# Substitutions in a minibinder against a Vequintavirinae HNH nuclease domain-containing protein

The target is an HNH nuclease domain-containing protein from Vequintavirinae, possibly a single domain of it.

Target sequence: MVLFAFGGFVNFKNEGLCFDPKAKFLLRRNGKAVGNTVKNSKGYDKDYVRVNWQSDGKRKSAYAHRIIWELHYGPIPKGMQIDHINGNGLDNRIENLRLATRSQNMYNRAANKNKTTGLPKGIVVQYGKYVARVPIDGKRVRKTSDDLDSLVKWLEEKRTTHHKEFMNGG

Starting binder sequence: SMISLKEVFTEEEIERLKKLMKKEFPYYYSKVKEFEKRPPSREEMLVLLYMAIIFAKKVGEEEFARIVEKKLEEVESQ

Here is the predicted structure of the unmutated complex.
Amino acid sequence: MVLFAFGGFVNFKNEGLCFDPKAKFLLRRNGKAVGNTVKNSKGYDKDYVRVNWQSDGKRKSAYAHRIIWELHYGPIPKGMQIDHINGNGLDNRIENLRLATRSQNMYNRAANKNKTTGLPKGIVVQYGKYVARVPIDGKRVRKTSDDLDSLVKWLEEKRTTHHKEFMNGG
Amino acid sequence: SMISLKEVFTEEEIERLKKLMKKEFPYYYSKVKEFEKRPPSREEMLVLLYMAIIFAKKVGEEEFARIVEKKLEEVESQ
């Protein structure tokens, strides 16, 4: 029995982590929504959602995609990582998560670096919810939602309306 | 290197795998169908084997999980 010689893992349920009752791509800890976007300031990896908490007097941290995967499927096999199929590290729907080797993950990150992500810029996760923000006419317009597809549509509609310029003789 | 699906799985096992994955893991269901048309790489095969084991255990198919575990050992030994 070779693969399965999976090393120890943090039992996220024992840490109080669970799915949001409305959306299994959002998380709660002990009843409170958790998770915030971590931006990659160096530019060689995508943004992710990270969860921080304290347990037994220690600070603990994990990426939401790993927590969500393990709540769905159990421990990640040794030597494997969790990758985002569409290249958007903020999109933690289970159907967007895949198991990958380190080699595959590095290839996938390189390919995604050369592509626009599947989600428009301006969506982040704050306090366990998606937040879309778009500057329109010098104002910051925002919307918060548990429904990512609705939020993406809203954001695209706002940007399309904003990008339409009035053509006049004036 | 490439390892065809039929080198690892019988036809019955491929159908069993597709049935198990169709409802709950459509990404890998579609990958199995893709791999019926083009052989996966060794890394793609290893990931498929791990996912088949994980998914079989999740749905209570322990006998199938053990069958796939043996195949994983064989592929890893190559």

All structures and effects described here are computed predictions rather than measurements, and real binding may differ.

## Trial 1: F to H at position 25, E to D at position 44, V to T at position 47

These binder substitutions are predicted to improve binding over the starting design, and the variant becomes the reference. In a binder loop, F25 rests against target W69 and Y73, whereas H25 lies against target E95 and hydrogen-bonds to the backbone of I94 and L97, which a phenyl ring cannot do. On helix 3, D44 gains a hydrogen bond to target Q104, while T47 loses most of valine's packing. The new polar contacts plausibly outweigh that loss.

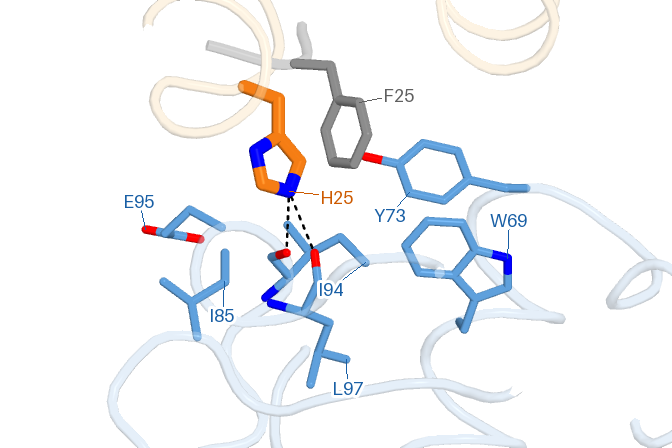
F (gray) to H (orange) at position 25, with target W69, Y73, I94, E95 and L97 in blue. These views use one predicted model apiece and draw its polar contacts as dashes; the text follows the consensus of the predictions, so the two can differ.

## Trial 2: E to Y at position 43, L to I at position 72, E to A at position 73

The combination is predicted to be neutral, so the reference stands. Binder Y43 keeps glutamate's contact with target T101 but not Q104. On helix 4, I72 reaches target M1, while position 73 has no steady partner before or after. Small gains and losses may cancel.

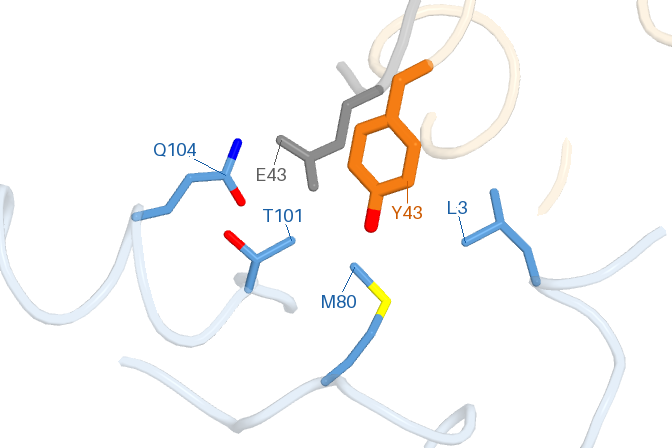
E to Y at position 43, with target T101 and Q104.

## Trial 3: H to N at position 25, Y to A at position 27, L to E at position 46

Predicted binding is far weaker, and the binder cannot be placed reliably. In the reference, Y27 on helix 2 lies against target I85 and R98 and hydrogen-bonds to the latter. Alanine is too small to do either, a likely cost, although the other substitutions may contribute.

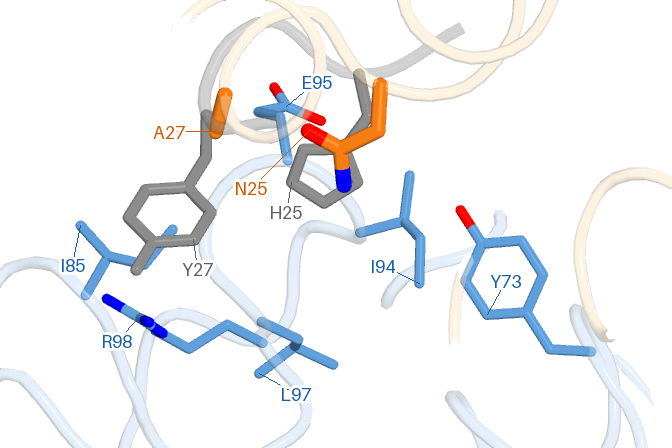
H to N at position 25 and Y to A at position 27, with target I85, I94, L97 and R98.

## Trial 4: H to K at position 25, I to W at position 54

Predicted affinity falls. Binder K25 preserves the backbone hydrogen bonds but loses contact with target E95, and binder Y28 no longer leans on target R98. On helix 3, W54 extends isoleucine's contact with target Y73 to H72 and the Y73 backbone, yet the pair brings no net benefit.

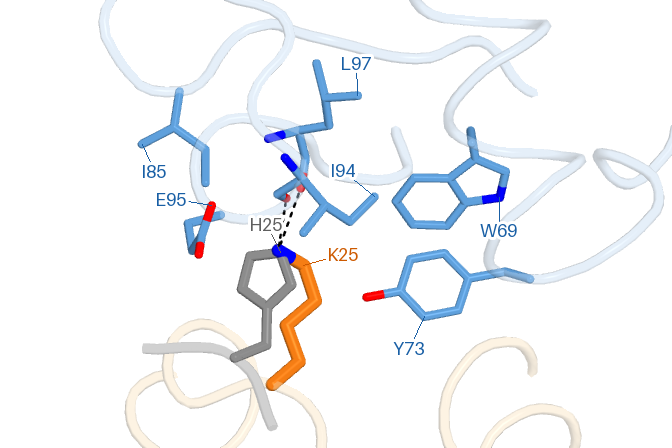
H to K at position 25, with target I94, E95 and L97.

## Trial 5: Y to R at position 27, L to K at position 46, L to F at position 72

This set is predicted to be strongly deleterious, and no dependable arrangement emerges. Arginine would replace the ring beside target R98 with a like charge, so repulsion and lost packing are plausible causes. Binder L46 and L72 have no steady target contacts to lose.

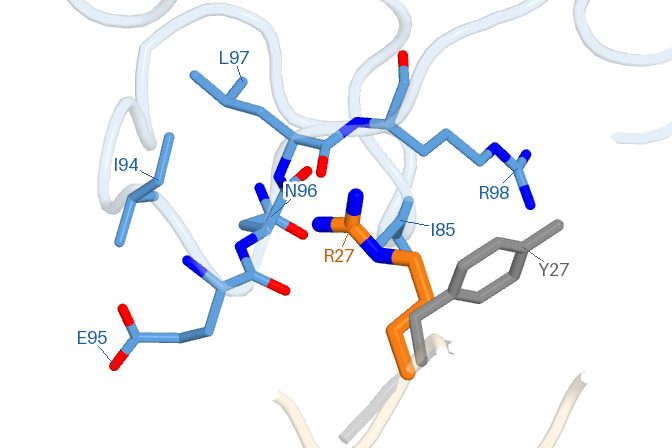
Y to R at position 27, overlaid on the earlier pose, with target I85 and R98.

## Trial 6: H to I at position 25, M to F at position 51

Predicted affinity drops sharply, leaving the binder's placement uncertain. An isoleucine side chain cannot form histidine's hydrogen bonds. On helix 3, the flexible M51 fits against target W69 and L99, where a rigid ring may be hard to accommodate.

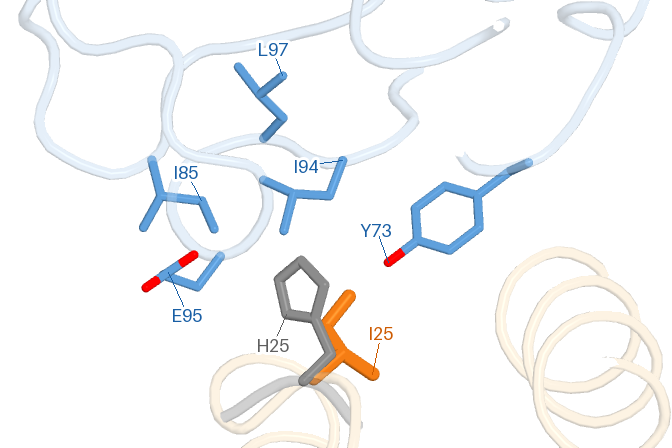
H to I at position 25, overlaid on the earlier pose, with target I94, E95 and L97.

## Trial 7: P to A at position 26, R to K at position 42

Predicted binding is stronger, and both substitutions enter the reference. On helix 2, P26 only grazes target E95, and A26 has no steady contact. Neither residue at position 42 of helix 3 engages the target, so these contacts do not explain the gain.

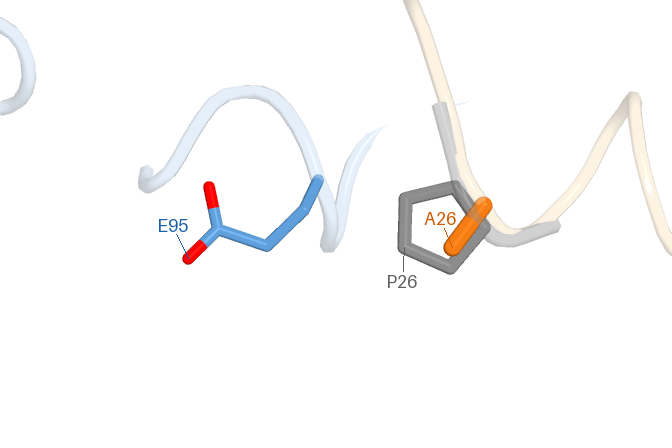
P to A at position 26, with target E95.

## Trial 8: E to Q at position 43, Y to K at position 50, E to P at position 76

Together these are predicted to impair binding. In the new reference, Y50 on helix 3 nestles among target F4, P77 and L99 and hydrogen-bonds to the P75 backbone; lysine merely brushes this largely nonpolar patch. Binder Q43 lacks glutamate's hydrogen bonds to target T101 and S103, and proline may disturb the end of helix 4.

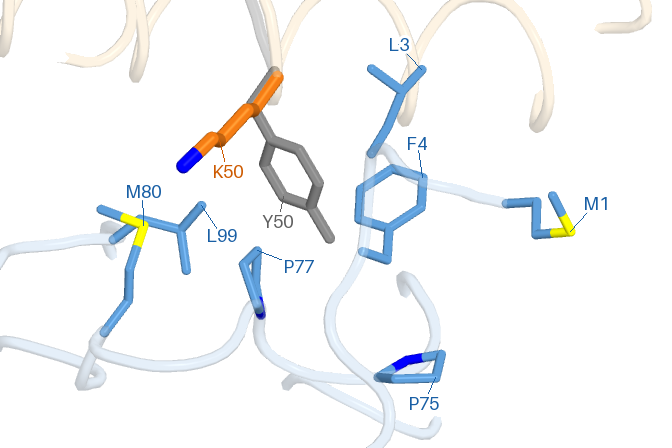
Y to K at position 50, with target F4, P75, P77 and L99.

## Trial 9: Y to V at position 28, K to R at position 58

The pair is predicted to impair binding severely, and yields no trustworthy complex. On helix 2, Y28 lies against target R98 and hydrogen-bonds to the L99 backbone, roles for which valine lacks the reach and the hydroxyl. Replacing K58 on helix 3, beside target Y73, conserves charge and seems the milder change.

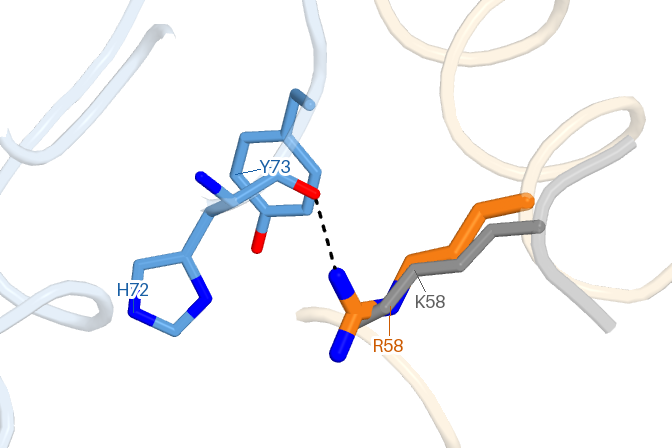
K to R at position 58, with target H72 and Y73.

## Trial 10: Y to V at position 28, V to A at position 68

Predicted binding is again far weaker, with no reliable placement. Binder V68, on helix 4, has no steady target contact. Since valine at position 28 is shared with the previous trial, losing the tyrosine is the simplest explanation for both.

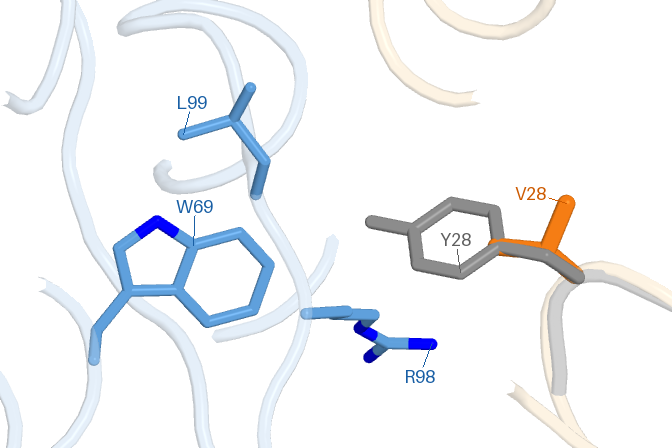
Y to V at position 28, overlaid on the earlier pose, with target W69, R98 and L99.

## Trial 11: E to Y at position 43, T to F at position 47

Predicted affinity is essentially unchanged, and the reference is retained. Binder F47 settles against target F4 and M80, which threonine only skims, and binder Y43 meets target L3. Hydrogen bonds to target T101, S103 and Q104 disappear, suggesting an even exchange of polar contacts for nonpolar ones.

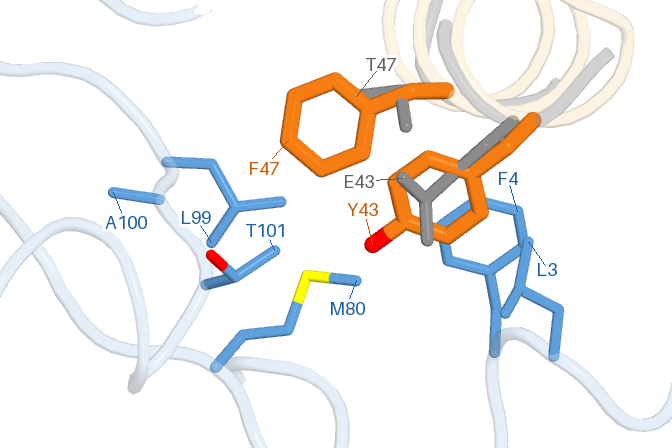
E to Y at position 43 and T to F at position 47, the old binder overlaid on the new pose, with target L3, F4 and M80.

## Trial 12: E to W at position 43, F to I at position 55

Predicted affinity falls steeply, and the binder shifts on the target. Binder W43 gives up glutamate's hydrogen bonds and hardly reaches target T101. On helix 3, I55 retains little of phenylalanine's contact with target Y73. Loosening both ends of this helix may explain the movement.

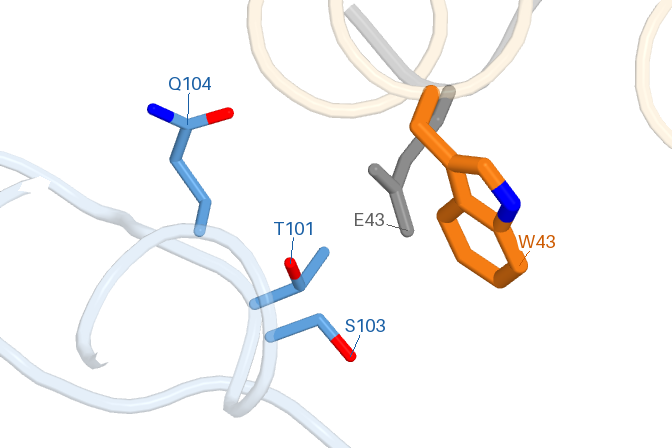
E to W at position 43, with target T101, S103 and Q104.

## Trial 13: Y to S at position 28, M to I at position 51, I to F at position 54

These substitutions are predicted to be highly deleterious, and the binding geometry is unresolved. Serine has a hydroxyl but is probably too short to reach the target L99 backbone. The other two may also disturb the fit against target W69 and Y73.

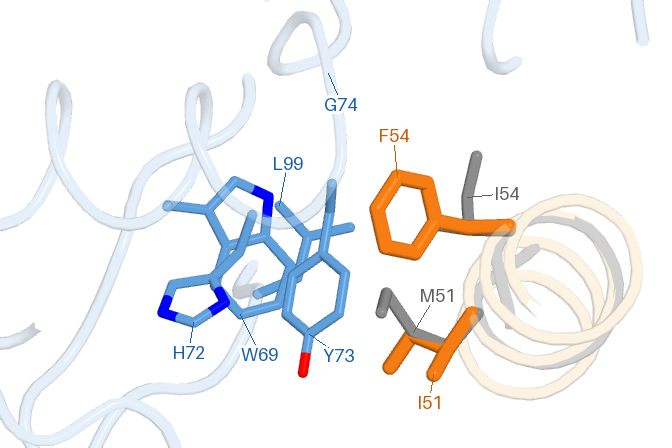
M to I at position 51 and I to F at position 54, overlaid on the earlier pose, with target W69, Y73 and L99.

## Trial 14: M to Q at position 51, F to N at position 55, E to F at position 73

Predicted binding is much weaker, and the binder moves. Its Q51 and N55 only graze the target W69, Y73 and L99 surface that their predecessors cover, probably because amides suit this hydrophobic patch poorly. Binder F73 finds no steady partner.

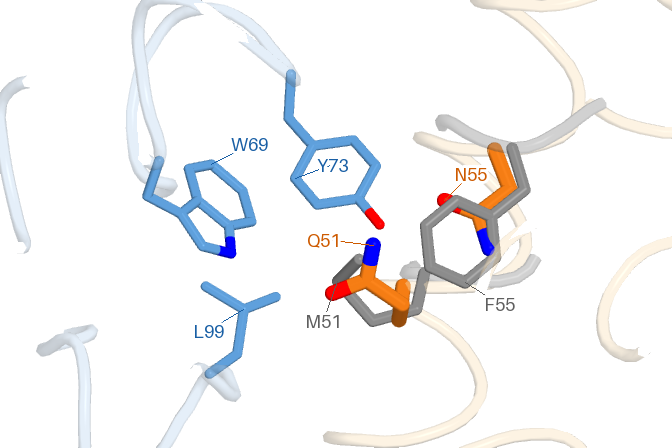
M to Q at position 51 and F to N at position 55, with target W69, Y73 and L99.

## Trial 15: E to G at position 24, T to V at position 47, E to L at position 76

The set is predicted to be deleterious. The restored binder V47 regains packing against target M80 and L99, while binder L76 loses glutamate's slight contact with target V2 and L3. The contacts offer little explanation, though glycine may destabilize helix 1.

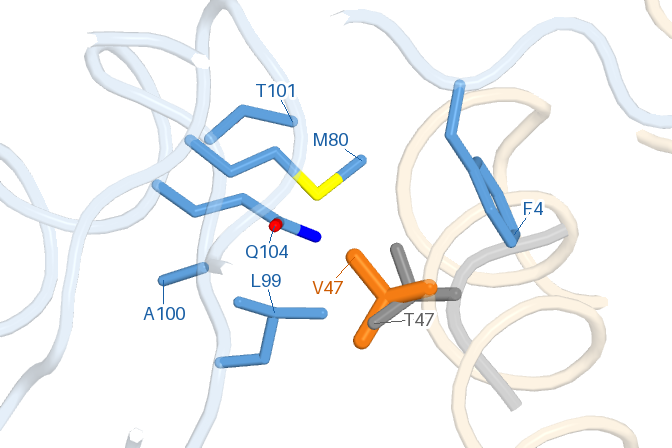
T to V at position 47, with target M80 and L99.

## Trial 16: K to R at position 58, V to E at position 59

Predicted affinity rises, and this variant becomes the reference. Binder R58 keeps lysine's contact with target Y73 and adds a hydrogen bond to the H72 backbone, plausibly through its far-reaching guanidinium group. Position 59 stays clear of the target, but an indirect contribution cannot be excluded.

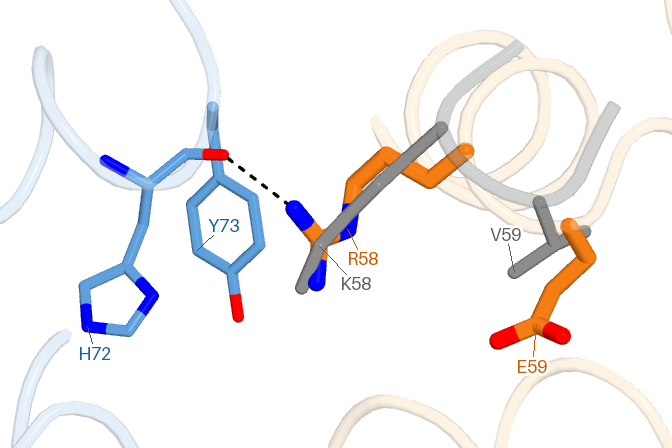
K to R at position 58 and V to E at position 59, with target H72 and Y73.

## Trial 17: Y to M at position 28, F to W at position 55

The pair is predicted to impair binding greatly, and no convincing complex forms. Methionine cannot reproduce tyrosine's hydrogen bond to target L99, in keeping with the other replacements of binder Y28. Tryptophan may additionally crowd target Y73.

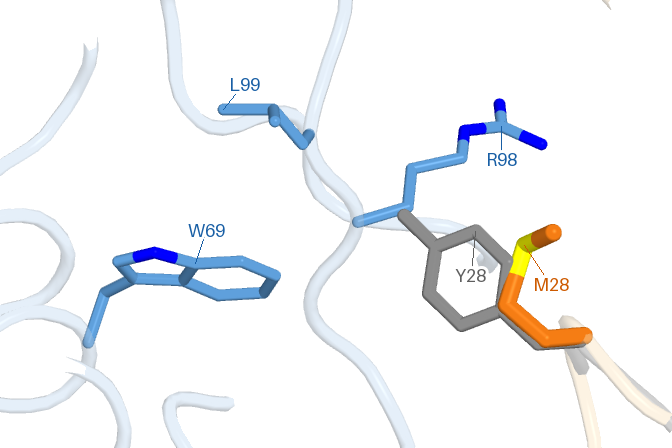
Y to M at position 28, overlaid on the earlier pose, with target W69, R98 and L99.

## The final design and the target's preferences

The best design is the reference from trial 16, which combines the substitutions of trials 1, 7 and 16. Its predicted binding is far stronger than that of the starting design, and its interface is modelled with confidence.

Final binder sequence: SMISLKEVFTEEEIERLKKLMKKEHAYYYSKVKEFEKRPPSKEDMLTLLYMAIIFAKREGEEEFARIVEKKLEEVESQ

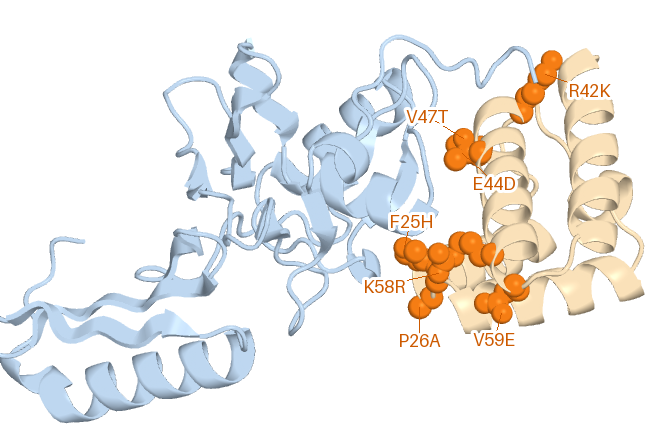
The final complex, with the target pale blue, the binder pale orange and side chains that differ from the start as orange spheres.

The predictions favor rings that can hydrogen-bond at binder positions 25, 27 and 28: a histidine and two tyrosines, engaging the target from I94 to L99. On helix 3 they favor hydrophobic M51, I54 and F55 over target W69, Y73 and L99, and aromatic Y50 among target F4, F6, P77 and L99. Polar side chains flank this core, with binder D44 bonding to target Q104 and binder R58 to the target H72 backbone. Binder L46, L72 and E76 meet the target's N-terminus, while positions 43 and 47 can accept tyrosine and phenylalanine together without predicted gain.

The predictions most consistently disfavor replacing binder H25, Y27 or Y28. They also argue against amides or charges in the hydrophobic core, and extra bulk there brings no predicted benefit. Because every trial combines substitutions, these preferences for individual positions remain inferences.